Target, an SH3 domain-containing protein from Pseudonocardiaceae: MGTRLRKFGAGLAAFMLATTGASIFTASPAVAAVPCGPSAPDKDTRIAQTVNKDPRFPLGVQMRTGPGLNCDPIVRVPWEAWVDLNCFRRGDSVNGVTTWSAVRFAQHFGWISDYHLSGQGSNFNCG

Starting design, a helical minibinder of 80 residues: SYEELLKFLDKQGIQDPEIKESARKLIESFENDADEDQAIDAFMKKLKSKGIGNLSEIYKFLMKMLDSYKKNKKFKKKKQ

Folding the sequences together gives this model.
Amino acid sequence: MGTRLRKFGAGLAAFMLATTGASIFTASPAVAAVPCGPSAPDKDTRIAQTVNKDPRFPLGVQMRTGPGLNCDPIVRVPWEAWVDLNCFRRGDSVNGVTTWSAVRFAQHFGWISDYHLSGQGSNFNCG
Amino acid sequence: SYEELLKFLDKQGIQDPEIKESARKLIESFENDADEDQAIDAFMKKLKSKGIGNLSEIYKFLMKMLDSYKKNKKFKKKKQ
């Protein structure tokens, strides 16, 4: 019967706690957005080329400040351009690929989805 | 410097005049701190079009050179 829900009216205090928990929950690890600007030590000695698997973006692949689509764009790297691999981190899925490599492209440093890197990007986890 | 890049290319067996001209433009880009990404991309694609096989080693050399140019800008400031 609805009587227990009215007794759960004492849950007004729990309601306030739930509001606090909801804020923490949305910012906590369970919902944690991919961090932008994570460390990327140079663990990989290989280079790669960007690979055009998405004809919608003829100018190239977007390099970002972190391994996620929420991270700010840095520069669009031309297709078939060479990059120096540092390491990889897990992040947002791009066509089923959840790993991103930290790469050096000339004066730019940032993250590119391994979906768009030859050889599946870096083999070394950034840690 | 351009001389260092030419010596490196010579060690790799690369003496093609079109590649040397592209190398000159690349070094000018580094010295002017302008459009390095475009210059590097153009140079690497020129190497690939000429069938050069040691692209990884060459690219790493270019990255070390670019880093050296960026570090040397601190000497020009004369912080004292």

The site on the target comprises strand residues I47, A81 to L85, R104, F105 and H108, with loop residues D42, D44 to R46, A106 and Q107. It combines nonpolar surface with acidic and basic side chains. The binder approaches with helices 3 and 4.

Every structure and binding effect described here is a computational prediction, not a measurement. Each mutant is made from, and compared with, the reference: the best design so far, initially the starting design. All edits are in the binder.

## Mutant 1

When introduced into the binder, E36→D and D41→N in helix 3 and L55→M in helix 4 are predicted to impair binding. In the reference, binder E36 grazes target A106 and Q107, binder D41 grazes target P78 and A81, and binder L55 rests against target W82. The mutant cannot be placed reliably on the target, so contacts do not reveal which edit is responsible. None is kept.

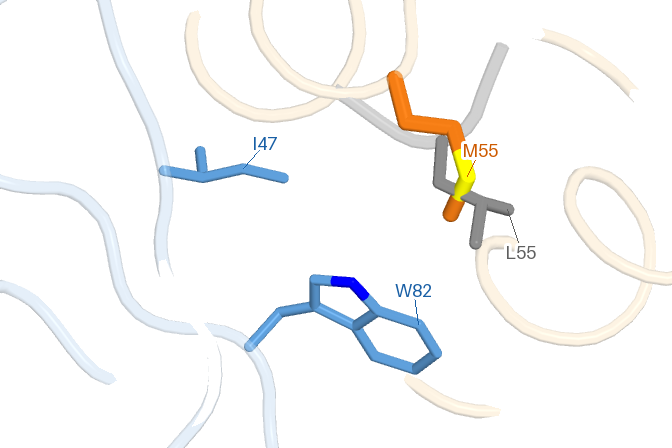
L55→M near target I47 and W82, with the old side chain in gray, the new one in orange and target residues in blue. Dashes in these pictures mark polar contacts in a single prediction; some don't hold up in repeat predictions, and the text doesn't count them.

## Mutant 2

Computationally, the binder carrying D41→Q and L55→M binds more favorably than the reference. Where D41 was marginal, binder Q41 lies against target A81, W82 and F105 and hydrogen-bonds to the W82 backbone. Binder M55 keeps the contact with target W82. Elsewhere, binder S56 gains a hydrogen bond to the target I47 backbone and binder K60 a salt bridge to target D42, while binder D37 loses its hydrogen bonds to target Q107 and H108.

A longer, neutral amide plausibly suits this partly aromatic surface better than aspartate, although neither edit is isolated. This mutant becomes the reference.

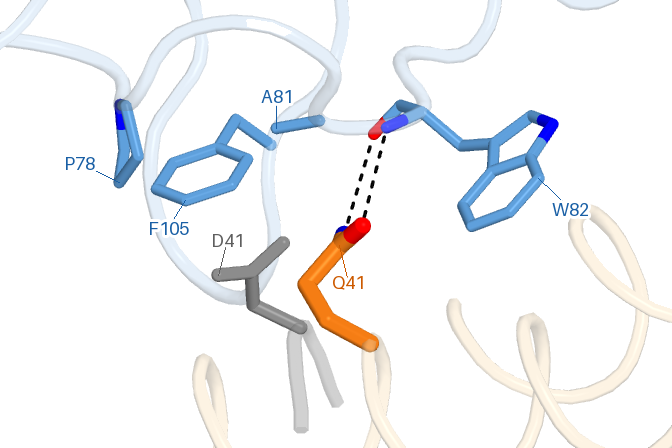
D41→Q with target P78, A81, W82 and F105.

## Mutant 3

Set against the reference, the mutant with S56→R and Y59→R in helix 4 shows far inferior predicted binding. Binder S56 normally sits against target I47, while binder Y59 spans target I47, W82, V83 and D84 and hydrogen-bonds to the W82 backbone. No dependable bound arrangement emerges for the mutant. Losing the ring, crowding position 56 or both could account for this. The reference stands.

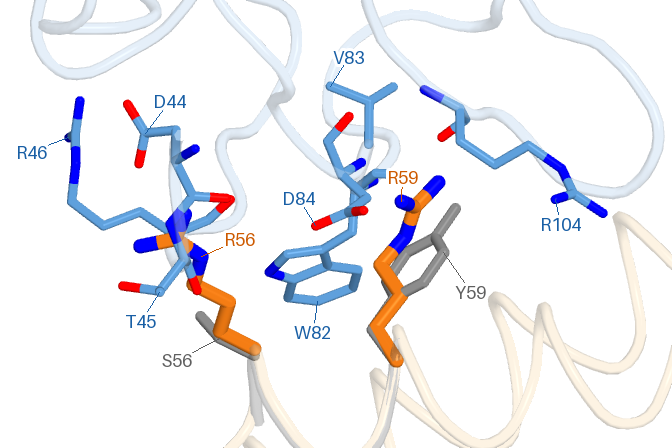
Y59→R and S56→R, overlaid on the earlier design's pose, with target D44 to R46, W82 to D84 and R104.

## Mutant 4

Introducing K48→F into helix 3 is predicted to weaken binding. Binder K48 contacts target W82, whereas F48 contacts target W82, V83 and D84, but with the binder in a different pose. The ring may gain its broader contact at the expense of a better overall fit. The edit is dropped.

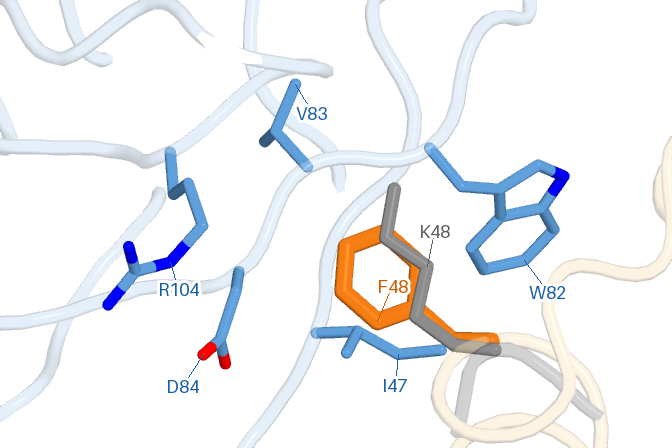
K48→F, with the old binder overlaid on the new pose, near target I47, W82, V83, D84 and R104.

## Mutant 5

The binder carrying Q41→Y and K60→D is computed to bind much less favorably than the reference. The first edit removes the amide that bonds to the target W82 backbone. The second removes a helix 4 lysine that forms salt bridges with target D42 and D84 and bonds to the target D44 backbone. Aspartate would probably be repelled there, and tyrosine may be too bulky at 41, but the mutant's placement is uncertain and the effects cannot be separated. Neither edit is retained.

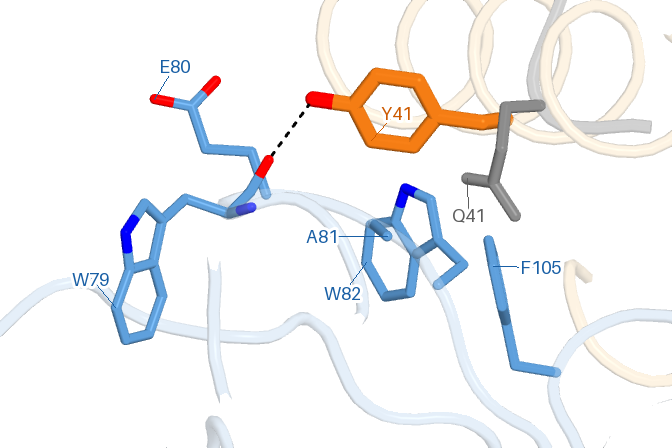
Q41→Y with target W79, E80, A81, W82 and F105.

## Mutant 6

Compared with the reference, the mutant with E36→I, D37→E and K70→Q has superior predicted binding. In helix 3, binder D37 contacts only target F105, whereas E37 also reaches target A106 and hydrogen-bonds to target H108. Binder I36 brushes target A106 and Q107, where E36 had no persistent contact. Position 70 in helix 4 has none before or after. The extra methylene at 37 is a plausible contributor, though it is not tested alone. All three edits carry forward.

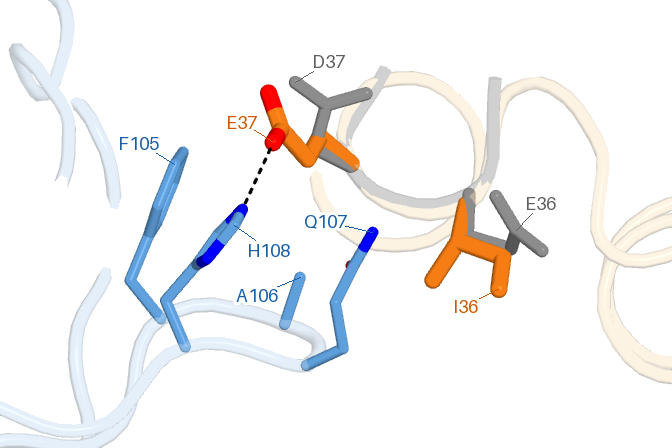
D37→E and E36→I with target F105, A106, Q107 and H108.

## Mutant 7

When introduced together, Q38→V and M63→N severely impair predicted binding. Binder Q38 in helix 3 makes no lasting target contact, while binder M63 in helix 4 lies against target R104. The mutant has no well-defined binding mode. A short, polar asparagine may poorly replace methionine along the arginine's aliphatic stem, and valine may also weaken helix 3. The reference is unchanged.

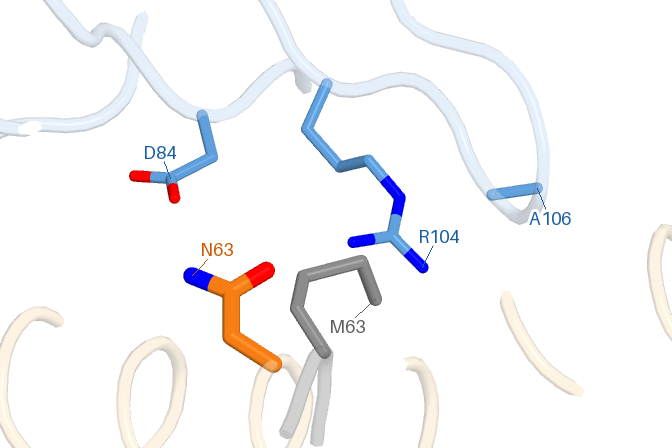
M63→N, overlaid on the earlier design's pose, with target D84, R104 and A106.

## Mutant 8

Computationally, the binder carrying S56→A binds more favorably than the reference. Alanine keeps serine's contacts with target R46 and I47 but gives up the hydrogen bond to the I47 backbone. Binder Q41 regains contact with target W82, and binder M63 with target A106. The hydroxyl is thus dispensable, perhaps because alanine favors a helix and is easier to bury beside isoleucine. This mutant becomes the reference.

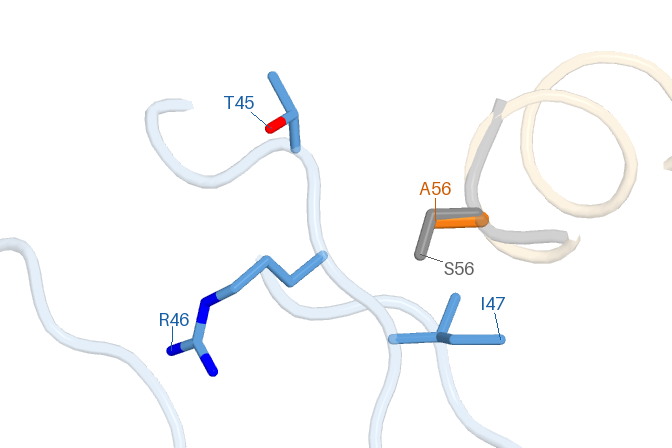
S56→A with target T45, R46 and I47.

## Mutant 9

Set against the reference, the mutant with K60→I and L66→E is predicted to bind far worse. Isoleucine cannot form the salt bridges that binder K60 makes with target D42 and D84. Further along helix 4, glutamate puts a charge where binder L66 leans on target A106 and Q107. Either mismatch could matter, and there is no trustworthy model of the complex to distinguish them. Both edits are discarded.

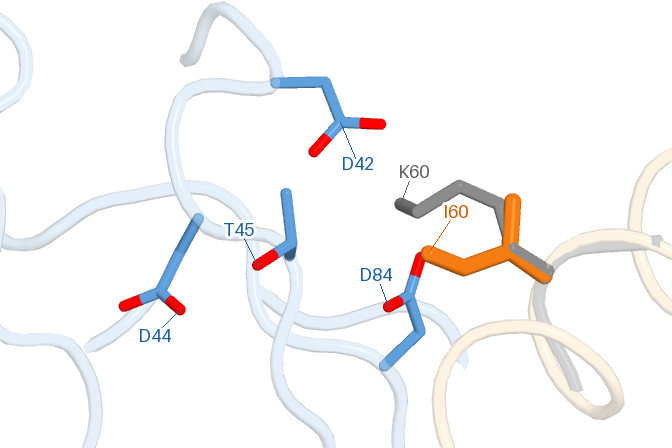
K60→I, overlaid on the earlier design's pose, with target D42, D44, T45 and D84.

## Mutant 10

Introducing S22→R, E37→D and Q38→A is predicted to impair binding. Binder positions 22, in helix 2, and 38 make no consistent target contact in either form. Shortening residue 37 preserves contact with target F105 but loses target A106 and the hydrogen bond to target H108. Binder Y59 gains a bond to the target R104 backbone. The result agrees with mutant 6 in suggesting glutamate at 37, though other edits accompany both changes. The reference stays.

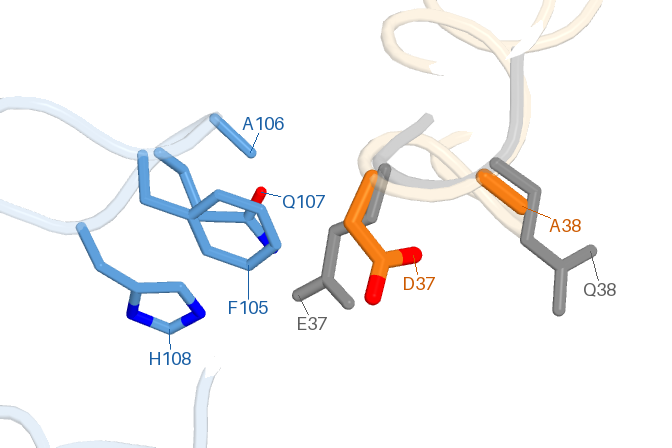
E37→D and Q38→A with target F105, A106, Q107 and H108.

## Mutant 11

The binder carrying K60→N is computed to bind less favorably than the reference. Asparagine hydrogen-bonds to the target T45 backbone but loses lysine's salt bridges to target D42 and D84, and binder M63 loses contact with target A106. This single edit suggests that the acidic patch needs a long, positive side chain and that polarity alone is insufficient. It is not kept.

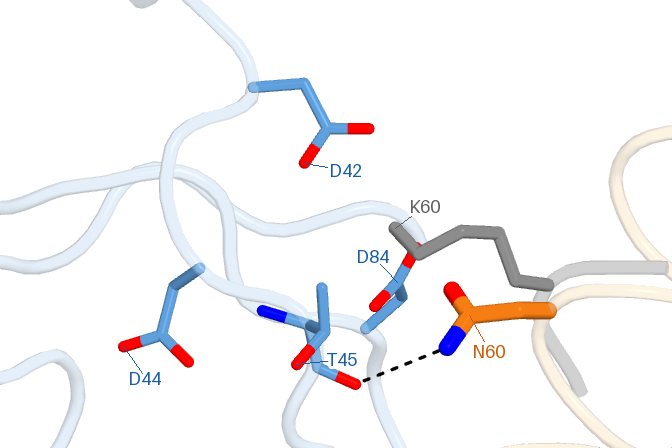
K60→N with target D42, D44, T45 and D84.

## Mutant 12

Compared with the reference, the mutant with K60→R and M63→L shows superior modelled binding. Binder R60 preserves the salt bridges to target D42 and D84 and adds a hydrogen bond to the target D44 backbone. Binder L63 touches target D84 as well as R104 and A106. Binder E37 gains a hydrogen bond to target Q107, while binder A56 loses contact with target R46. Each edit conserves its position's chemistry and may refine the fit, but their shares are unresolved. Both enter the reference.

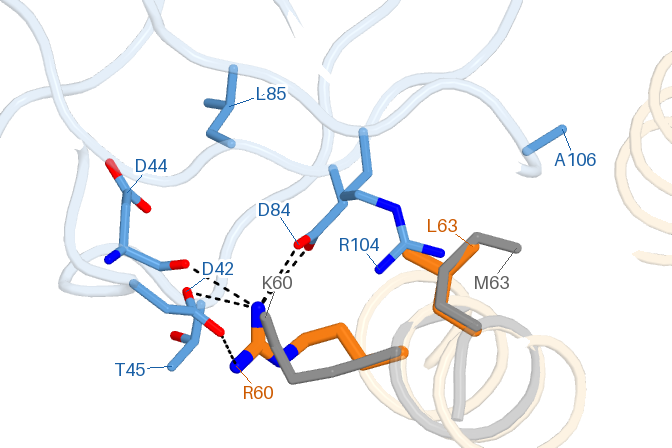
K60→R and M63→L with target D42, D44, T45, D84, L85, R104 and A106.

## Mutant 13

When introduced into the binder, K48→A has essentially no effect on predicted binding. Both side chains only skim target W82, and the hydrogen bond from binder E37 to target Q107 disappears without evident cost. Lysine therefore seems unnecessary here, suggesting that mutant 4 suffers from the added ring more than the lost charge. The reference keeps K48.

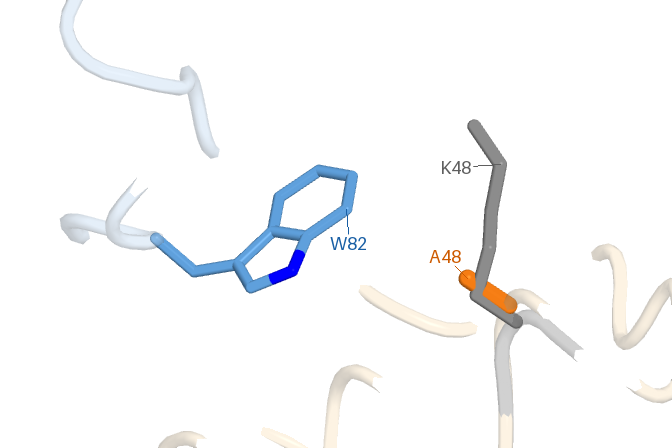
K48→A with target W82.

## Mutant 14

Computationally, the binder carrying I36→Y and R60→K binds much less favorably than the reference. Binder Y36 settles against target Q107, which I36 only brushes. Binder K60 retains the salt bridges to target D42 and D84 but lacks the bond to the target D44 backbone, and binder A56 regains target R46. These modest changes do not explain so large a loss. Neither edit is adopted.

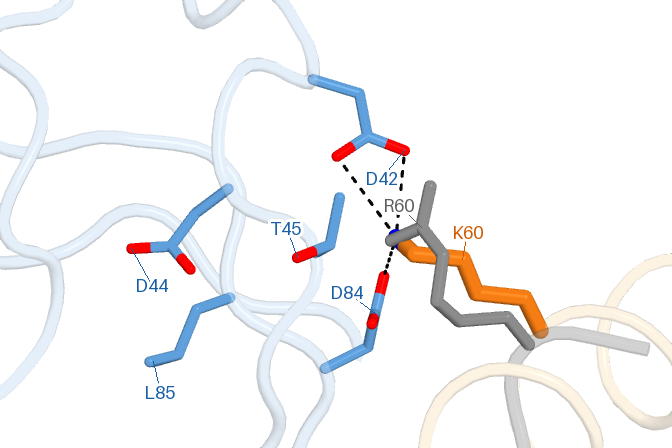
R60→K with target D42, D44, T45, D84 and L85.

## Mutant 15

Set against the reference, the D10→K mutant is practically indistinguishable in predicted binding. Binder position 10 lies in helix 1 and has no sustained target contact with either charge, which probably explains the tolerance. The reference keeps D10.

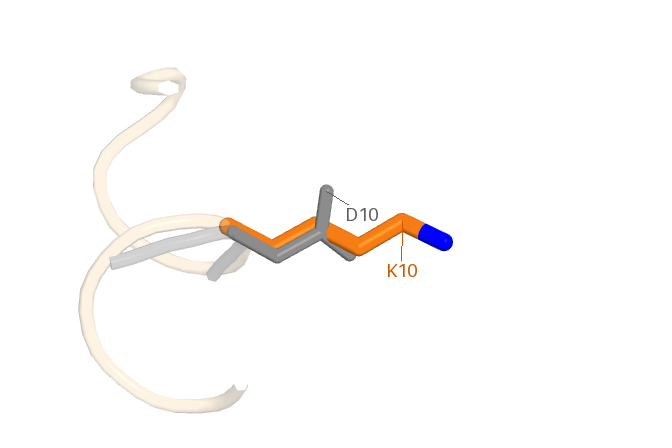
D10→K, with no target residue close enough to be drawn.

## Mutant 16

Introducing K45→R and R60→K leaves predicted binding about the same. In helix 3, binder R45 reaches target W82, whereas K45 has no stable contact. Binder K60 maintains the salt bridges to target D42 and D84 and, this time, the bond to the target D44 backbone. Lysine thus appears acceptable at 60, pointing to I36→Y as the likelier liability in mutant 14, although compensation by R45 is possible. The reference is retained.

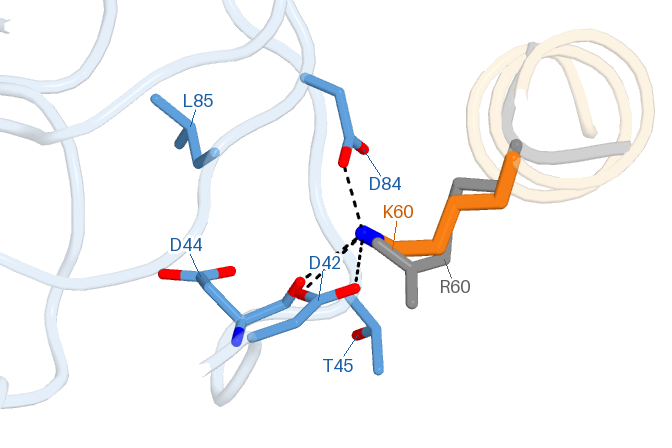
R60→K beside target D42, D44, T45, D84 and L85.

## The resulting design

The best design is mutant 12, whose predicted binding is far better than that of the starting design. It carries E36→I, D37→E, D41→Q, L55→M, S56→A, K60→R, M63→L and K70→Q, and its interface is modelled with confidence.

Final sequence: SYEELLKFLDKQGIQDPEIKESARKLIESFENDADIEQAIQAFMKKLKSKGIGNMAEIYRFLLKMLDSYQKNKKFKKKKQ

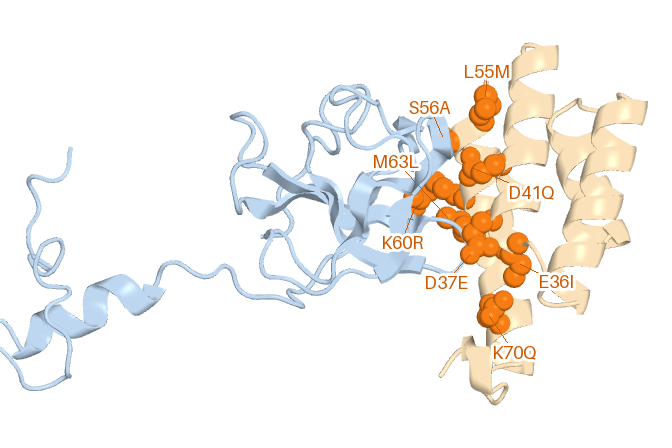
The whole final complex, with the target in pale blue, the binder in pale orange and side chains that differ from the start as orange spheres.

On binder helix 4, the predictions favor arginine or lysine at 60, facing target D42 and D84, and a small alanine at 56, against target I47. Single edits support both preferences. Combined edits suggest keeping tyrosine at 59, across target I47 and W82 to D84, and nonpolar residues at 63 and 66, over target R104, A106 and Q107. Binder M55 meets target W82, and binder D67, never varied, pairs with target R104.

On helix 3, the favored designs have glutamate at 37, bonding to target H108, and glutamine at 41, bonding to the target W82 backbone. The unvaried binder I40 and M44 supply nonpolar contact with target A106 and W82, respectively.

The predictions disfavor removing the positive charge at binder position 60 and placing phenylalanine at 48. Less certainly, because the edits come in combination, they disfavor tyrosine at 36 or 41, arginine at 56 or 59, asparagine at 63 and glutamate at 66. Overall, they favor a binder that covers the target's nonpolar surface without excess bulk, hydrogen-bonds to its exposed backbone and meets its acidic patch with a long, positive side chain.